# Substitutions in a nanobody against bacterial acyl carrier protein

The target was a bacterial acyl carrier protein: MNNLEKLKKAFSESLAIPLEQVTDNLTYNTIPEWDSTAHMILIAELENQFNVMLDTDDIIDMSSVAKAKDILANYEIEFDA

The starting nanobody, numbered sequentially along its chain, was: EVQLVESGGGVVQPGGSLRLSCAASGFTGRILRMYWYRQAAGIERELIASILFTGSTKYVDSVKGRFTISRDNSENTMYLQMNSLRAEDTGLYYCAALIDEGGELVLYWGQGTLVTVSS

Modelled complex:
């Protein structure tokens, strides 16, 4: 499973939304499924899947799927366009 | 006003143990995650351990097996049990809490407690 597939699966499972809803512009607190509790479950899942410990600034800044890719790139996790 | 108060720092010999505490008060939202950071002189502050509201914990490799983070929800207190301490563990230890305040994630910091590992 490539990194993009891991990312999308983590979002889909942690937020309990269909995989096809996981698009780059999906944004924190714009759907009821992505609230603060679900956000932290998502963060924990991303940390496990990519074996990273996200800094708190990065956790707060991870407000969309697109931003999640940008943030994880700083942790040397590469995604295909 | 949110306050995080660390305690338990001190001077200890290599191989010794310390237990740090962080007491949280004055918050109105939900504490989502609590953290321990440390900062050695001349180095950037380093995240070392976290505990999620579910109780799930995570550690950096340099402290795995030596440090244990825990939380007492009834007292809003987090602990860091530090065993097998080494000189490189010397530093200022901060607690932090990520709190949901009306849908906004806000990070609060304590003032730190000093740990010195010296023979």
């Amino acid at each position: 499973m490539n990194n993009l597939e891991k990312l999308k699966k983590a979002f889909s499972e942690s937020l309990a939304i269909p995989l096809e809803q996981v698009t780059d512009n999906l944004t924190y607190n714009t759907i009821p499924e992505w609230d603060s509790t679900a956000h932290m479950i998502l963060i924990a899942e991303l940390e496990n899947q990519f074996n990273v410990m996200l800094d708190t600034d990065d956790i707060i800044d991870m407000s969309s799927v697109a931003k999640a890719k940008d943030i994880l790139a700083n942790y040397e996790i590469e995604f295909d366009a | 006003e949110v306050q995080l108060v660390e305690s338990g720092g001190g001077v200890v010999q290599p191989g010794g143990s310390l237990r740090l505490s962080c007491a949280a008060s004055g918050f109105t939202g939900r504490i989502l995650r609590m953290y321990w950071y440390r900062q050695a002189a001349g180095i950037e502050r380093e995240l070392i351990a976290s505990i999620l509201f579910t109780g799930s914990t995570k550690y950096v490799d340099s402290v795995k097996g030596r440090f244990t983070i825990s939380r007492d929800n009834s007292e809003n207190t987090m602990y860091l049990q530090m065993n097998s301490l080494r000189a490189e563990d010397t530093g200022l230890y901060y607690c932090a809490a990520l709190i949901d305040e009306g849908g906004e994630l806000v990070l609060y910091w304590g003032q730190g407690t000093l740990v010195t590992v010296s023979s």

Every structure and binding effect described here was computed, and none was measured.

1. According to the structural model, p.Phe53Ser in the binder's CDR2 decreased binding relative to the starting design, our first template. The phenylalanine ring had rested against target Thr37 and Ile41, whereas serine found no lasting partner. Removing that nonpolar cover from the target helix probably accounted for the loss, although contacts also shifted elsewhere. The template kept Phe53.

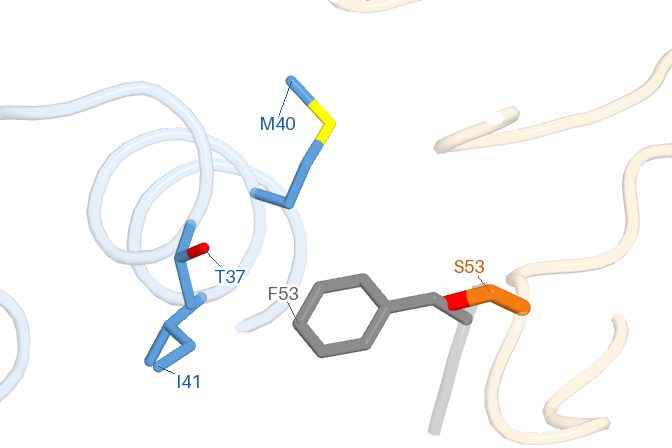
The p.Phe53Ser site, with the old side chain in gray, the new one in orange, and target Thr37, Met40 and Ile41 in blue. Here and below, any dashes link polar atoms that lie close in one sampled model; the text follows the consensus of the predictions, so the two can differ.

2. Variant p.Leu105Met, in CDR3, behaved in the predictions as a binder equivalent to the template. Leucine had lain against target His39, and the longer methionine also reached target Tyr28 and Ile60. Meanwhile, binder Gly103 lost its backbone hydrogen bond to target Tyr28, and binder Val60 left target Met53. Gains and losses may have cancelled, and Leu105 stayed.

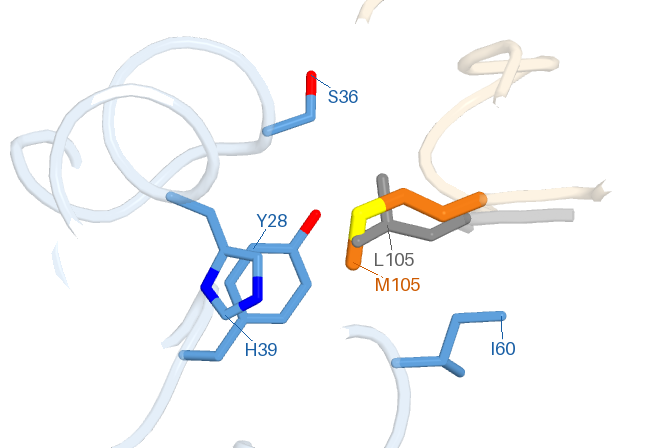
Substitution p.Leu105Met with target Tyr28, Ser36, His39 and Ile60.

3. Next came p.Phe53Leu together with p.Gly103Leu; relative to the template, predicted binding deteriorated sharply. Neither leucine held a stable contact, so CDR2 gave up the ring's contacts with target Thr37 and Ile41, and CDR3 its backbone hydrogen bond to target Tyr28. Either loss could have mattered, and the pair was dropped without their effects being separated.

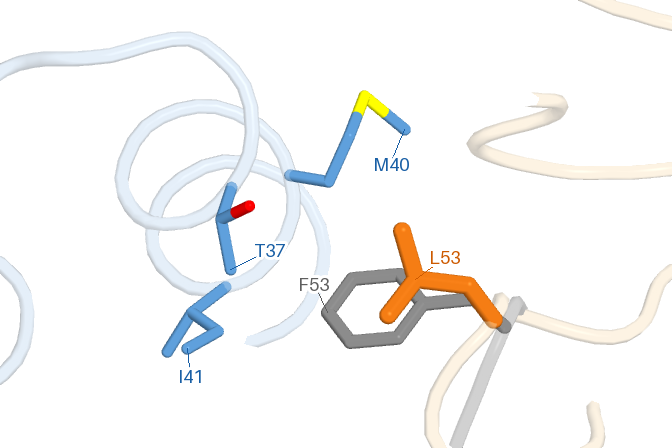
Substitution p.Phe53Leu with target Thr37, Met40 and Ile41.

4. Taken alone, the CDR3 variant p.Leu98Gln was expected to bind about as tightly as the template. Glutamine kept the contact with target Met40 but lost target Ile60, while binder Leu105 also settled against Met40. That added contact perhaps compensated for placing a polar amide among nonpolar side chains. The template did not change.

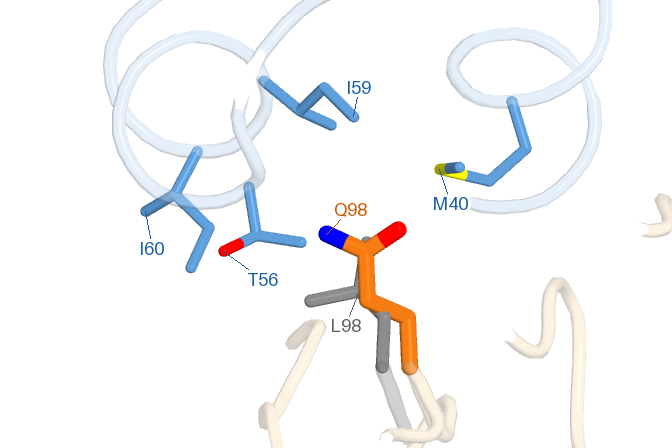
Substitution p.Leu98Gln with target Met40, Thr56, Ile59 and Ile60.

5. In the structural model, p.Leu32Phe in CDR1 greatly decreased binding. The ring retained leucine's contacts with target Ser36 and Met40 and added target Thr37. Elsewhere, binder Asp100 no longer nestled against Ser36, and binder Leu105 reached Met40. These modest shifts did not explain so large a drop, and the variant was set aside.

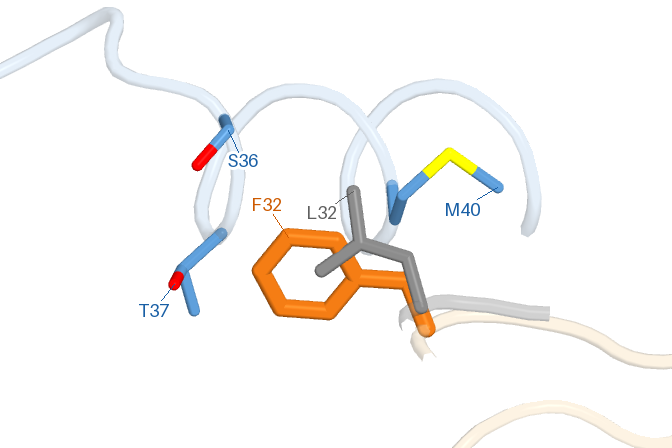
Substitution p.Leu32Phe with target Ser36, Thr37 and Met40.

6. The variant combining p.Lys58Arg in CDR2 and p.Leu107Ala in CDR3 was modelled as an improved binder. Like lysine, arginine lay along target Glu47 and Met53, but it also hydrogen-bonded to target Asn48 and Asn51 and to the target backbone at Glu47 and Val52. Alanine gave up leucine's contact with target Thr56 and only grazed target Ile60, while binder Tyr35 and Leu98 reached target Ile59 and binder Tyr37 bonded to the Thr56 backbone. Arginine's broad guanidinium group plausibly suited the polar end of the helix, though either substitution could have contributed. Both entered the template.

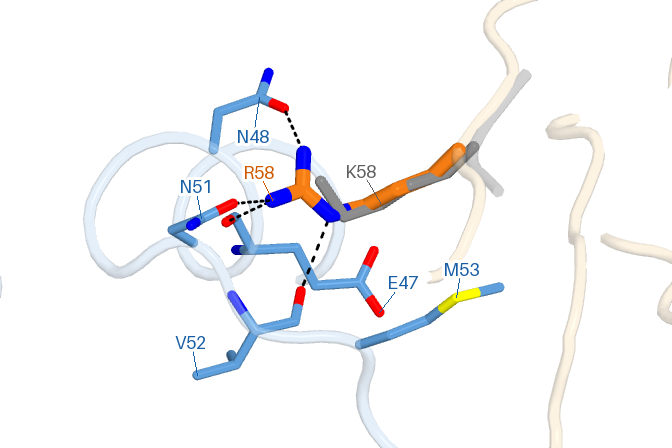
Substitution p.Lys58Arg with target Glu47, Asn48, Asn51, Val52 and Met53.

7. For p.Arg58Ile, computed binding deteriorated relative to the new template. Isoleucine, whose side chain cannot form hydrogen bonds, kept only the contact with target Met53. Since binder Ala107 was still present, this suggested that arginine's polar network was valuable in itself. Arg58 was retained.

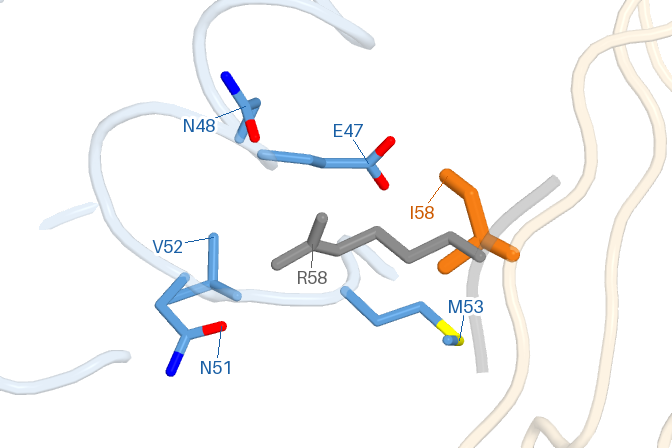
Substitution p.Arg58Ile with target Glu47, Asn48, Asn51, Val52 and Met53.

8. On its own, the CDR1 variant p.Arg33Ser was predicted to bind more tightly than the template. Arginine had leaned on target Met40 and formed a salt bridge with target Glu47, whereas serine merely brushed Met40. Binder Leu52 gained a contact with target Ala44, but other contacts disappeared, including that of binder Phe53 with target Ile41. One possible reading was that accommodating a long side chain here cost more than the salt bridge returned. Ser33 joined the template.

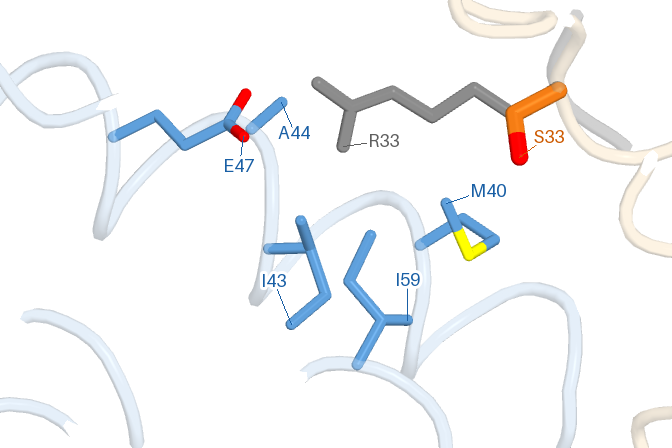
Substitution p.Arg33Ser with target Met40, Ile43, Ala44, Glu47 and Ile59.

9. According to the model, p.Gly103Gln left binding essentially unaffected. Glycine's backbone hydrogen bond to target Tyr28 gave way to a glancing contact with target Asn29, and binder Phe53 regained target Ile41. The bond to this target loop therefore seemed dispensable, or at least replaceable. The template kept Gly103.

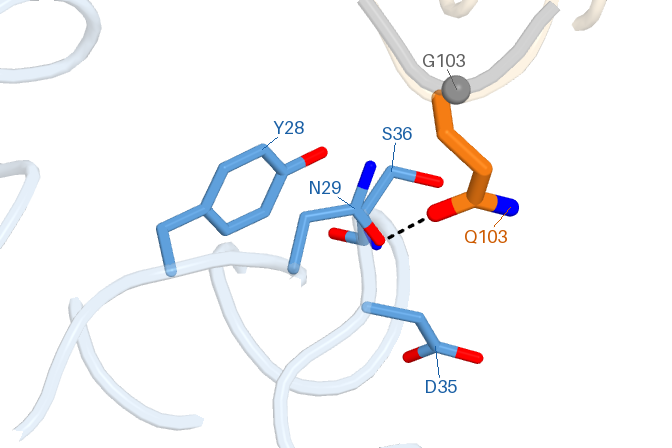
Substitution p.Gly103Gln with target Tyr28, Asn29, Asp35 and Ser36.

10. Variant p.Asp100Glu, in CDR3, behaved computationally much like the template. Both acidic residues sat against target Ser36 and hydrogen-bonded to it, so the extra methylene apparently fitted without offering anything new. Surrounding contacts came and went with no clear net effect, and Asp100 remained.

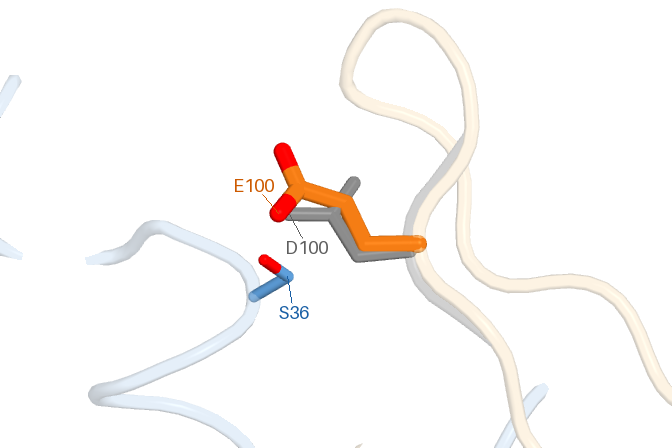
Substitution p.Asp100Glu with target Ser36.

11. With p.Phe53Tyr, predicted binding persisted at about the template's level. Tyrosine preserved the ring's contacts, by now with target Thr37 and Met40, and added a hydrogen bond to the Thr37 backbone, while binder Arg30 lost its own bond to that residue. Set beside the serine and leucine variants, this suggested that the aromatic ring was the useful feature. Phe53 stayed.

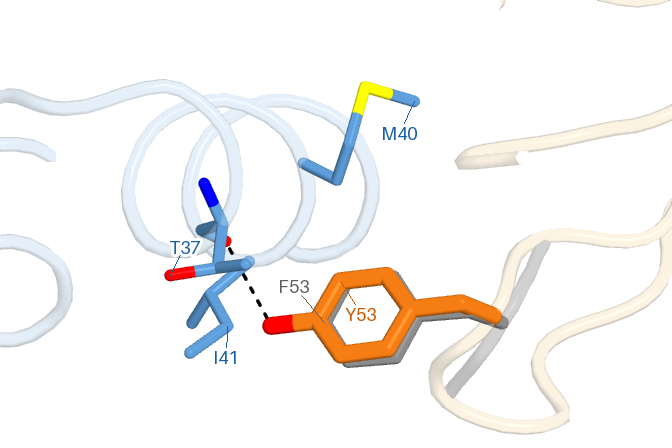
Substitution p.Phe53Tyr with target Thr37, Met40 and Ile41.

12. Taken alone, the p.Leu98Ile variant was expected to bind the target more tightly than the template did. Both isomers touched target Thr56, Ile59 and Ile60, and binder Arg58 lost its bond to the backbone of target Glu47, so the contacts did not explain the gain. Branching closer to the backbone may have fitted this largely nonpolar helical patch more snugly. Ile98 was carried forward.

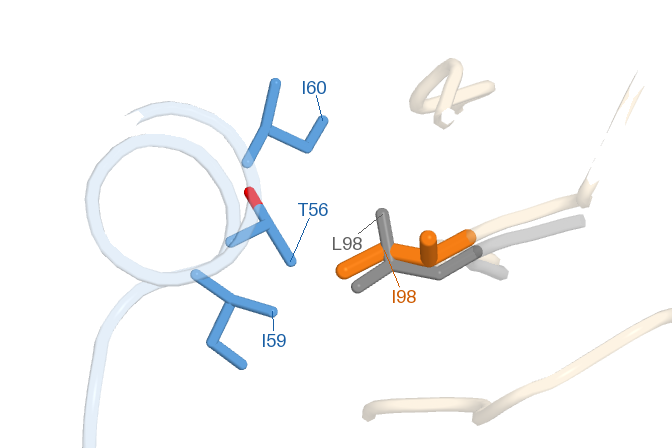
Substitution p.Leu98Ile with target Thr56, Ile59 and Ile60.

13. In the structural model, p.Ser56Asp in the binder's CDR2 left binding about the same. Serine had scarcely reached target Ala44, and aspartate made fuller contact with it. An alanine methyl group offers a carboxylate neither charge nor hydrogen bonding, which may be why the closer approach brought nothing. The substitution was not adopted.

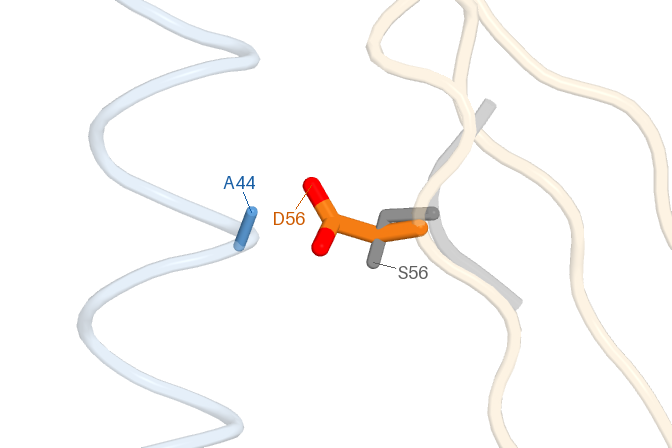
Substitution p.Ser56Asp with target Ala44.

14. The variant carrying p.Leu32Trp and p.Gly103Arg was modelled as a binder equivalent to the template. Tryptophan kept target Met40 and exchanged target Ser36 for Thr37, with which binder Arg30 and Phe53 lost contact. Arginine only skimmed target Tyr28 and Asn29, without glycine's backbone hydrogen bond. The pairing obscured the individual effects, but tolerance of tryptophan argued against size alone as the reason for the p.Leu32Phe result. Neither substitution was kept.

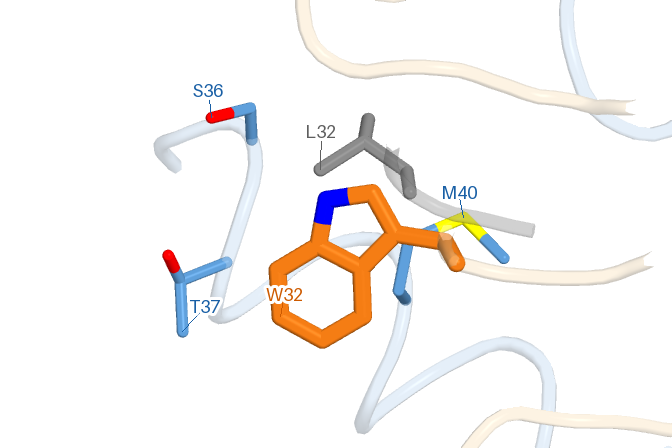
Substitution p.Leu32Trp with target Ser36, Thr37 and Met40.

15. Then came p.Tyr59Pro in CDR2; relative to the template, computed binding deteriorated. Both residues made only marginal contact with target Met53, and the binder actually gained contacts elsewhere, so the interface offered no direct explanation. Proline restricts the backbone and lacks an amide hydrogen, and it may have strained the segment next to binder Arg58. Tyr59 was retained.

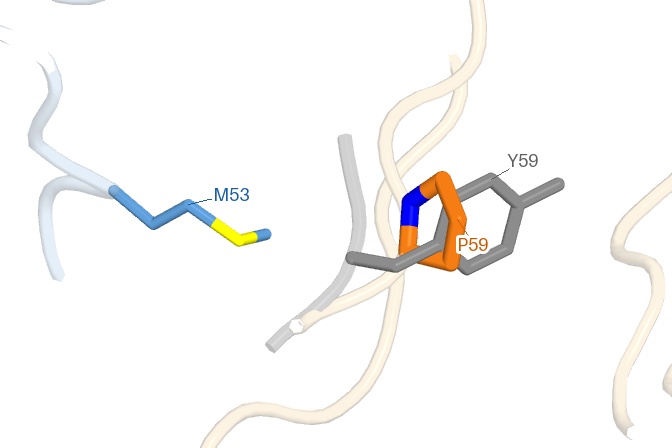
Substitution p.Tyr59Pro with target Met53.

16. By itself, the p.Arg58Tyr variant was predicted to bind less tightly than the template. Tyrosine still lay against target Met53, but lost the contact with target Glu47 and the hydrogen bonds to target Asn48, Asn51 and the Val52 backbone. As with isoleucine, covering the methionine seemed insufficient, and a hydroxyl on a rigid ring did not reproduce arginine's network. Arg58 stayed.

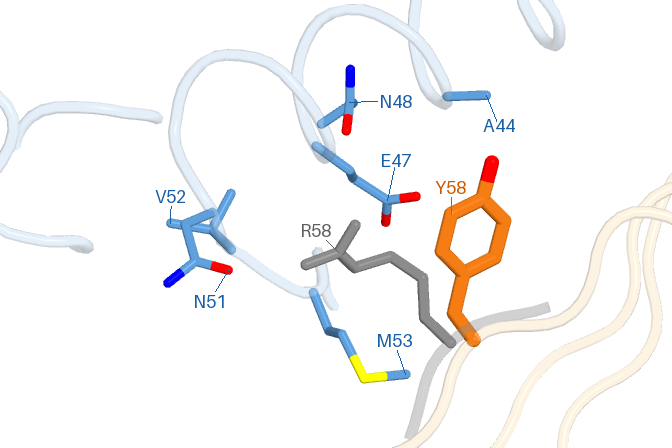
Substitution p.Arg58Tyr with target Ala44, Glu47, Asn48, Asn51, Val52 and Met53.

17. According to the structural model, p.Ile98Trp strongly decreased binding. Tryptophan kept target Thr56, Ile59 and Ile60 and added target Met40. Farther along CDR3, however, binder Gly103 lost its bond to target Tyr28 and binder Leu105 left target His39. The bulky indole may have crowded the site and displaced the loop. The template kept Ile98.

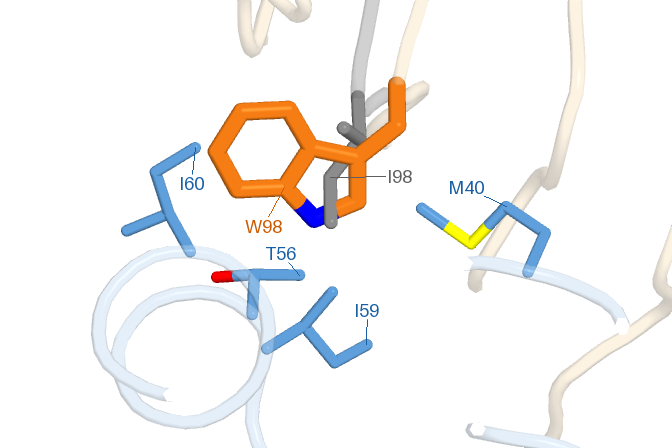
Substitution p.Ile98Trp with target Met40, Thr56, Ile59 and Ile60.

18. Variant p.Ser33Met behaved in the predictions as a compromised binder. Methionine engaged target Met40 more fully than serine had, but binder Leu52 moved from target Ala44 to Met40, and binder Arg58 lost its bond to the backbone of target Val52. As with the original arginine, a long side chain at position 33 seemed to interfere with its neighbours' fit. Ser33 was retained.

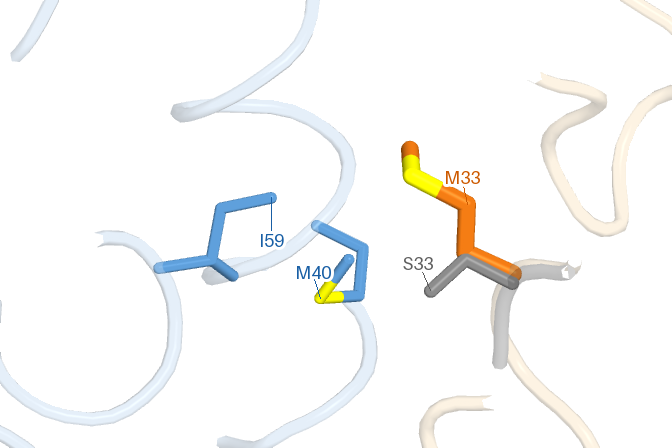
Substitution p.Ser33Met with target Met40 and Ile59.

The best design overall carried p.Arg33Ser, p.Lys58Arg, p.Leu98Ile and p.Leu107Ala. It was predicted to bind far better than the starting nanobody, and its interface was modelled with confidence.

Its sequence was: EVQLVESGGGVVQPGGSLRLSCAASGFTGRILSMYWYRQAAGIERELIASILFTGSTRYVDSVKGRFTISRDNSENTMYLQMNSLRAEDTGLYYCAAIIDEGGELVAYWGQGTLVTVSS

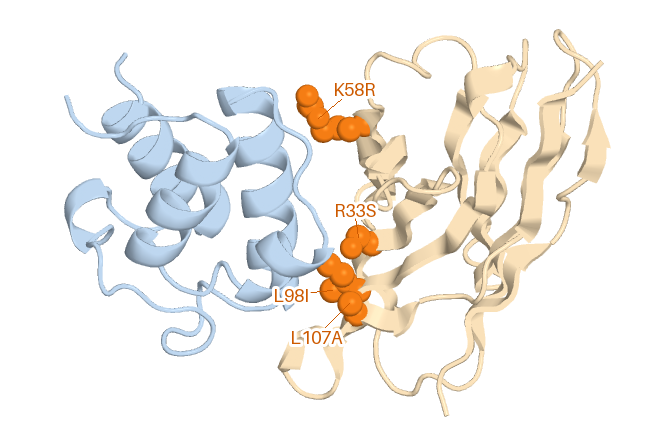
The whole final complex, with the target in pale blue, the binder in pale orange and the side chains that differ from the start as orange spheres.

So what did this target want from a binder? The predictions favored arginine at binder position 58, lying along target Glu47 and Met53 and hydrogen-bonding to target Asn48, Asn51 and the Val52 backbone. They favored isoleucine at position 98, against target Thr56, Ile59 and Ile60, and an aromatic ring at position 53, over target Thr37 and Met40. At position 33, small serine was preferred to either long side chain. Leucine remained a sound choice at position 32, while alanine at 107 was never assessed alone. Binder positions 56, 100, 103 and 105 each tolerated a substitution without benefit.

The predictions disfavored giving up the polar network at binder position 58 or the ring at 53, and likewise long residues at 33, tryptophan at 98, phenylalanine at 32 and proline at 59. Several of these substitutions touched more of the target and still weakened predicted binding, so a side chain's fit among its neighbours appeared to matter more than how much of the target it reached.